# Design review: a minibinder for a nicotinamidase-related amidase

The target is a nicotinamidase-related amidase from Thermosporothrix, possibly one domain of the full protein.

Target sequence: MSETALLILDVQIGVVADVAQTETLFATINRLREKARAQNAPVIYVQDIDVEGPDFAIHPAVAPTADDIIIRKAGNDAFFETPLQETMERLGIKHLVITGCKTDRCIDSTCRIIGNLGYDATLVKEGHSTSDNDVLRADQIIAHHNHVLNGFGVRTHGTLVRSVEEIEFLDPWPGHHQR

Its site is mostly loops, with contributions from strands and helices, and the binder is a helical miniprotein of 75 residues.

Starting binder: MSFIEEQYKSGEWKKDPNAFLKALELIYQKLIEGKVTEEERELYIKFLEEGIEVYKDDKVIKSLAEYLLELAKEA

The two are predicted to dock like this:
Amino acid sequence: MSETALLILDVQIGVVADVAQTETLFATINRLREKARAQNAPVIYVQDIDVEGPDFAIHPAVAPTADDIIIRKAGNDAFFETPLQETMERLGIKHLVITGCKTDRCIDSTCRIIGNLGYDATLVKEGHSTSDNDVLRADQIIAHHNHVLNGFGVRTHGTLVRSVEEIEFLDPWPGHHQR
Amino acid sequence: MSFIEEQYKSGEWKKDPNAFLKALELIYQKLIEGKVTEEERELYIKFLEEGIEVYKDDKVIKSLAEYLLELAKEA
């Protein structure tokens, strides 16, 4: 299996119900799922338990297969008190290609913490979305996060933002360019 | 044999909530595709009924399983 994995955060029926740009979001994720499988990369879904009832289910547009990994979480950060880090260590994963929802919640916190944990991330520019809030429109939030998360991290590890066309599930993972 | 059938027969799902959740997600996909045989439908109903009892204290899993049971009965 590849040292690079696809991470699909919280693309649950209840989460995406008020999210902008869902057509682009789903299309981008599906394109990456196909590439990940072609490049022998693990695919990991995360579901937030704060979504209850039938809306907890992963959205059918990005349905998992039997080979995919599914993890539950209770907080915004995908690592805190979940088996995600343990799963990455067991599978030899060093790099996550990150997609999902919401740009300014789970995506934000996961992208900011991952370098501190000694891993790299590539946030897919077209692969995350959110809702309008009282301060900003969703398109502004998405663009802002693509700007500020690009190069976020520590000296040795962190997050870069790349378009879906630039994504490769590299194995071995050579690391992001560090100075 | 499918992941769903393997989990049901082995019983490993009873001690691994993430394995059961994965089975639920795959059952959901089968049901919305509308290509479920009568044998599969009977298996899913049985699996879901057992799962609701095993996971009765897990609100999230129980709630999803109850919804899927309703869908399976209507399939």

Binder helix 2 lays L21 across target F56, I70 and R72, while its K22 and E25 hydrogen-bond to the target backbone. Binder helix 4 meets target F56 through V60 and L64, and the binder loop residue D58 forms a salt bridge with target R72.

All structures and binding outcomes here are computed, with no experimental measurements behind them. Each variant is built on the incumbent, the best design so far.

## E25Y/Y67M

The model suggests that E25Y/Y67M leaves affinity far lower than before. Binder E25 hydrogen-bonds to target Q47 and the backbone of I58, while binder Y67 rests on target P54. The variant has no reliable placement. Tyrosine may be too bulky for the polar contacts at 25, but either mutation could be responsible.

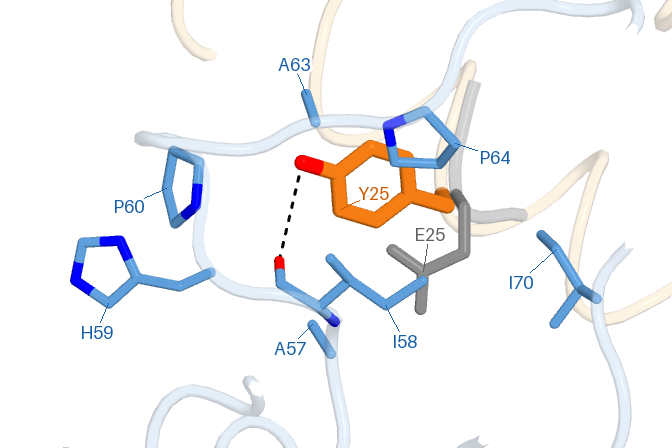
E25Y, with the old side chain gray, the new one orange and target residues, including A57, I58 and I70, blue. Throughout, dashed lines are the polar contacts of just the one model drawn; a bond that most other predictions lack is treated as absent in the text.

## I32M/S63G

For I32M/S63G, predicted affinity falls sharply relative to the incumbent. Binder I32 touches target P60, whereas M32 finds no lasting partner. The binder also sits differently, with position 63 grazing target A57 instead of G53. Lost packing and a helix loosened by glycine are both plausible causes.

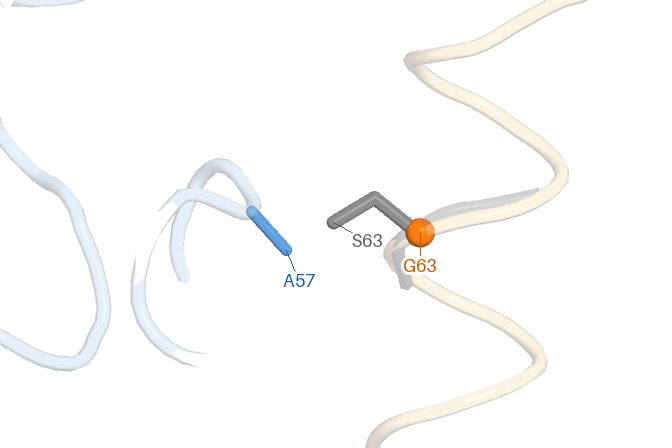
S63G near target A57, with the old binder laid onto the new pose.

## N18E/L21M

With N18E/L21M, computed association is disfavored relative to the incumbent. Binder E18 turns a marginal contact into a salt bridge with target R72, but M21 loses target I70. Binder V60 and I61 also lose their respective contacts with target I49 and R72. The new charge pair apparently cannot make up for the lost packing.

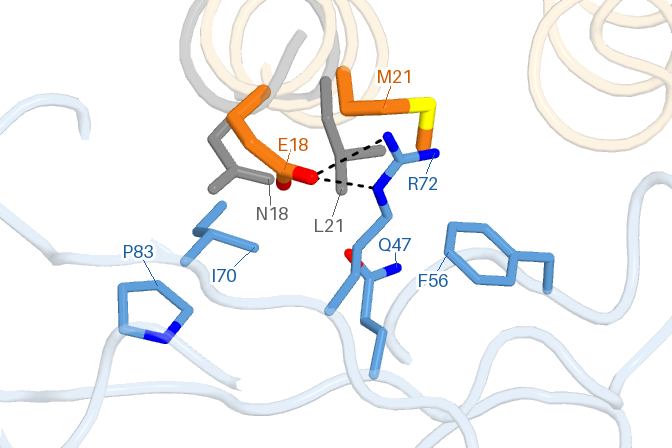
N18E/L21M with target Q47, F56, I70, R72 and P83.

## L21W/K22H

In this model, L21W/K22H appears to leave the binder much worse at binding, with no dependable pose. Tryptophan may overcrowd the space leucine fills, and histidine may lack lysine's reach to the backbone of target A66 and D68. The two effects cannot be separated here.

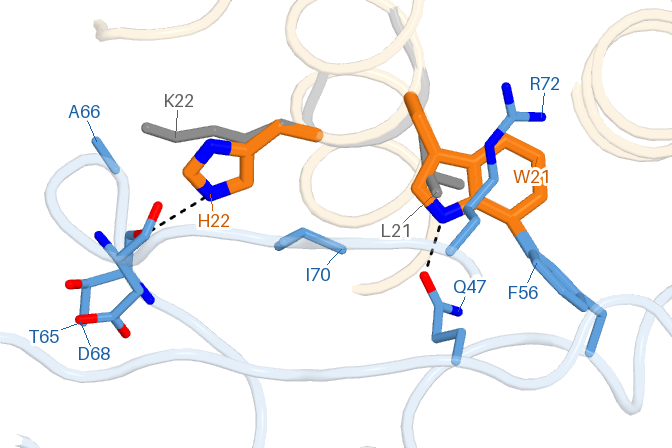
L21W/K22H with target residues including F56, A66, D68 and I70.

## L21A/S63F

I'd call L21A/S63F a predicted loser for binding. Binder A21 keeps target R72 but gives up F56 and I70, while F63, like serine, only brushes target G53. The shortened side chain at 21 is the likelier cause, although it is not tested alone.

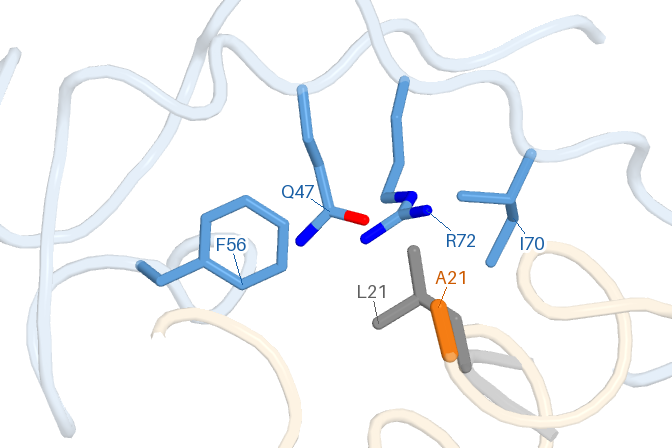
L21A with target Q47, F56, I70 and R72.

## I61D

The model suggests that I61D leaves affinity about where it was. Binder position 61 trades packing against target R72 for a salt bridge, and binder P17 and N18 gain hydrogen bonds to that residue. These gains may be offset by the cost of partly burying a charge. The starting design remains the incumbent.

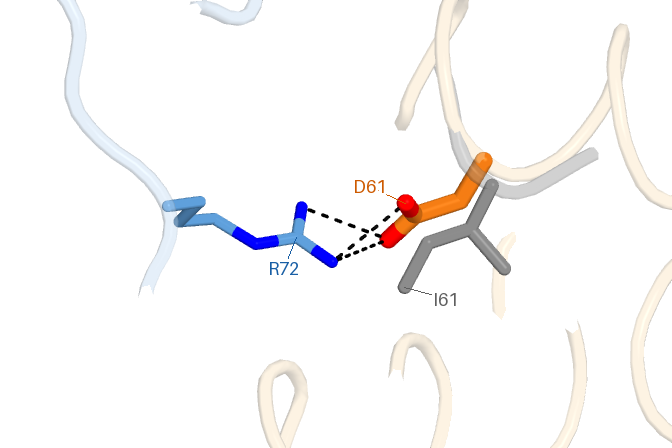
I61D beside target R72.

## L21Y

For L21Y, predicted affinity drops steeply. Binder L21 fits against target F56, I70 and R72, but with tyrosine the model cannot place the binder with confidence. This single mutation suggests that a rigid aromatic ring suits the space poorly.

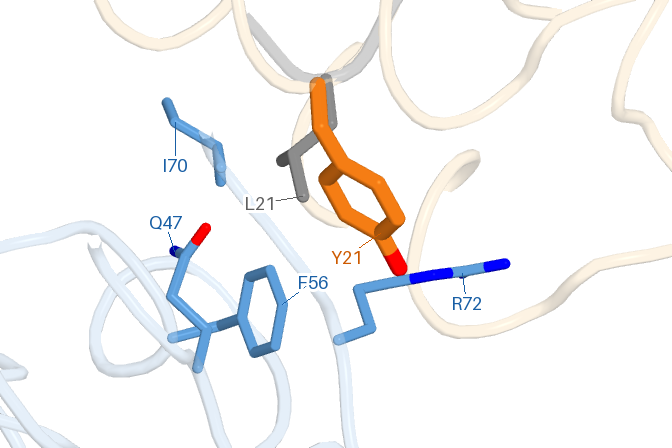
L21Y laid onto the earlier pose, with target Q47, F56, I70 and R72.

## I61P

With I61P, modelled association is strongly disfavored relative to the incumbent. Binder position 61 no longer holds its contact with target R72, and binder L21 loses target I70. Proline lacks a backbone NH and restricts backbone geometry, so it may distort helix 4.

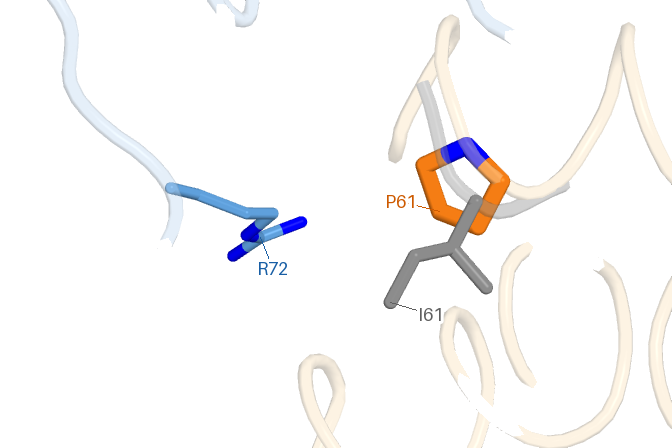
I61P beside target R72.

## L26F/V60I

In this model, L26F/V60I appears to make binding far worse. Binder L26 lies against target T65 and A66, and binder V60 against target I49 and F56. Both mutations add hydrophobic bulk, which may crowd these contacts, but there is no trustworthy pose to confirm it.

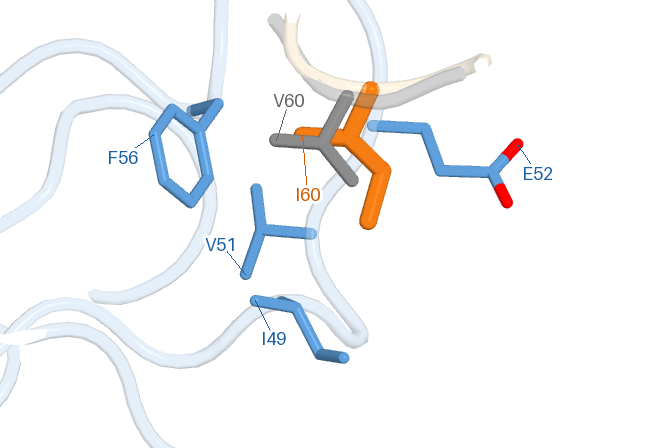
V60I laid onto the earlier pose, with target I49, V51, E52 and F56.

## I61L

I'd call I61L a predicted winner for binding, and it becomes the incumbent. Leucine leans on target R72 just as isoleucine does, so the contacts do not explain the gain. Moving the branch point away from the backbone may favor the helix or improve the fit against the arginine.

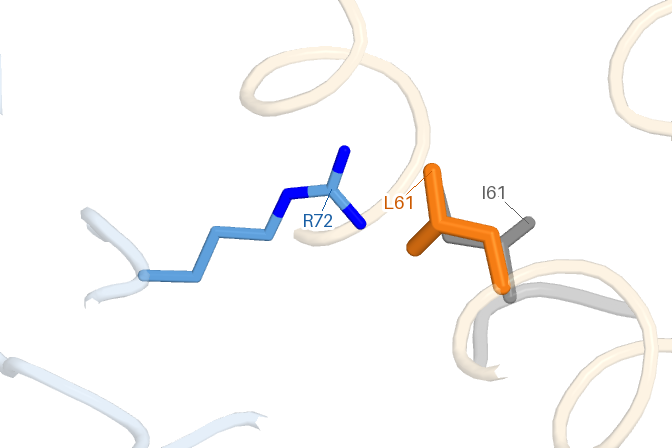
I61L beside target R72.

## D58G

The model suggests that D58G leaves affinity far below that of the I61L incumbent. Glycine removes the carboxylate that pairs with target R72, and no convincing pose emerges. The salt bridge probably matters, though a more flexible binder loop could also contribute.

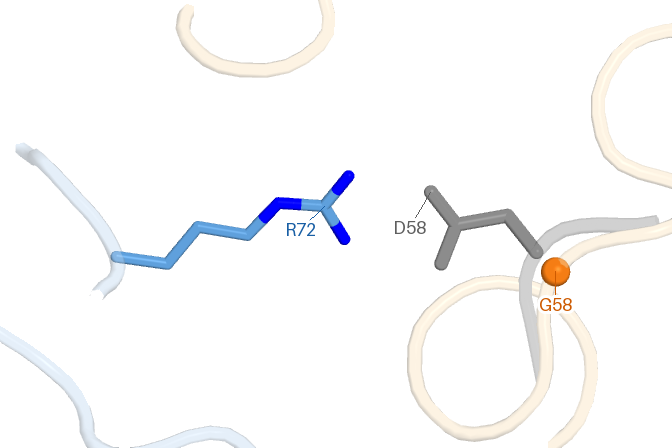
D58G laid onto the earlier pose, with target R72.

## L26M/V60K

For L26M/V60K, computed affinity falls far below the incumbent's, and the placement is uncertain. Lysine brings a charge where binder V60 meets the nonpolar target I49 and F56, a plausible mismatch. Methionine could also disturb packing on target T65 and A66.

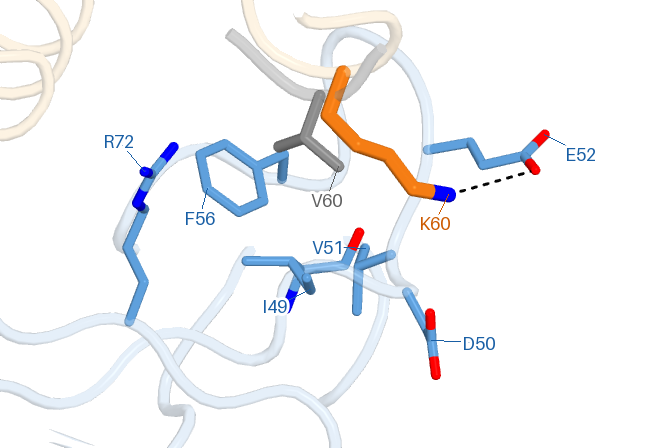
V60K with target residues including I49, E52 and F56.

## L21F

With L21F, predicted association is heavily disfavored. In the incumbent, L21 contacts target Q47, F56, I70 and R72, whereas the variant has no reliable pose. Phenylalanine lacks tyrosine's hydroxyl yet also fares badly, which points to ring size and shape as the problem.

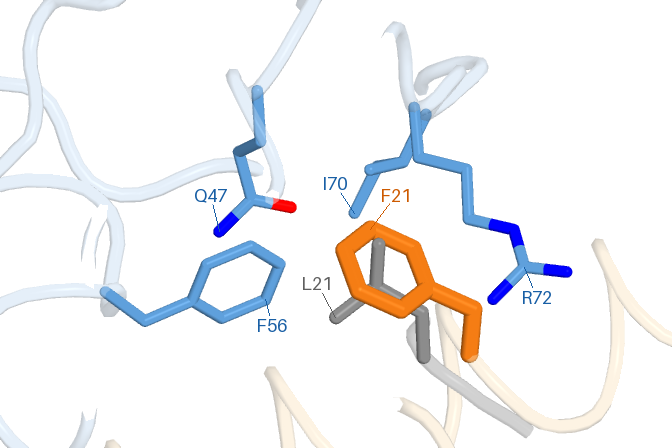
L21F with target Q47, F56, I70 and R72.

## E25N/Y28H

In this model, E25N/Y28H appears to leave the binder better at binding, and both mutations join I61L in the incumbent. Binder N25 keeps the hydrogen bonds to target Q47 and the I58 backbone but no longer touches A57. Binder H28 keeps target A57 and loses I13. On helix 4, S63 gains a hydrogen bond to the backbone of target G53, and L64 reaches target A57.

A neutral amide may make these bonds at a lower desolvation cost than glutamate, and smaller side chains may let helix 4 settle closer. Neither mutation can be credited alone.

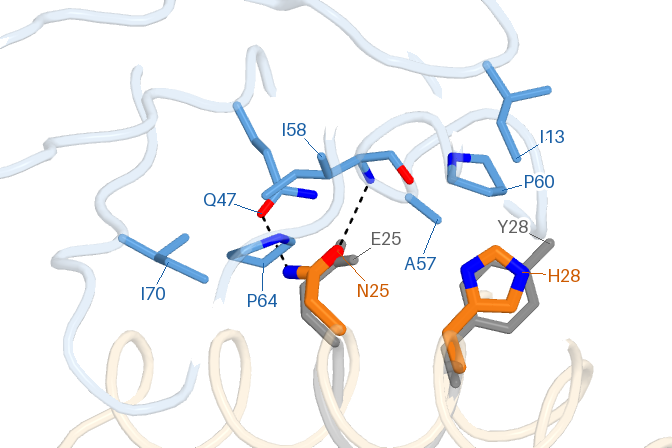
E25N/Y28H with target residues including I13, Q47, A57 and I58.

## L21T

I'd call L21T roughly neutral for predicted binding, and it is not carried forward. Threonine keeps target F56 and R72 but loses Q47 and I70. Binder N18 gains a hydrogen bond to the target R72 backbone and binder L64 meets target G53, which may compensate.

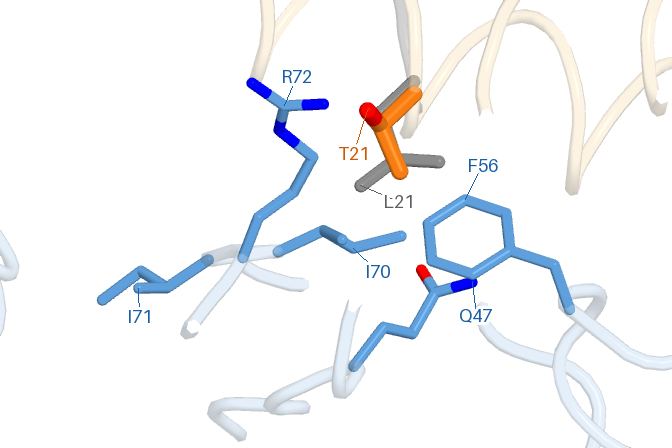
L21T with target Q47, F56, I70, I71 and R72.

## E25N/Y28H/I61L and what the target favors

The best design overall carries E25N/Y28H/I61L. It is predicted to bind far better than the start, with a confidently modelled interface.

Final binder: MSFIEEQYKSGEWKKDPNAFLKALNLIHQKLIEGKVTEEERELYIKFLEEGIEVYKDDKVLKSLAEYLLELAKEA

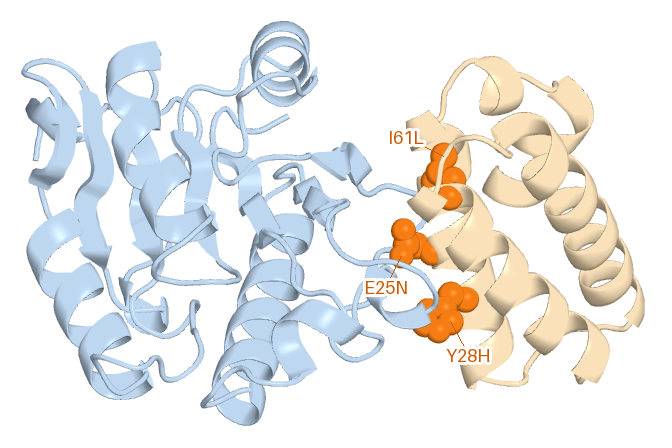
The final complex, with the target pale blue, the binder pale orange and the mutated side chains as orange spheres.

The predictions favor compact side chains around target F56, supplied by binder L21, V60 and L64. Position 21 suits leucine and tolerates threonine. At target R72, they favor the salt bridge from binder D58 together with leucine at 61. Toward target Q47 and the I58 backbone, they favor a short, neutral hydrogen-bonding residue, binder N25, tested only alongside H28. Binder K22 and S63 add hydrogen bonds to the backbone of target loops.

The predictions argue most clearly against aromatic rings at binder position 21, glycine at 58 and proline at 61. Extra bulk or charge at 60 and replacements at 26 also look unfavorable, though that evidence comes only from paired mutations.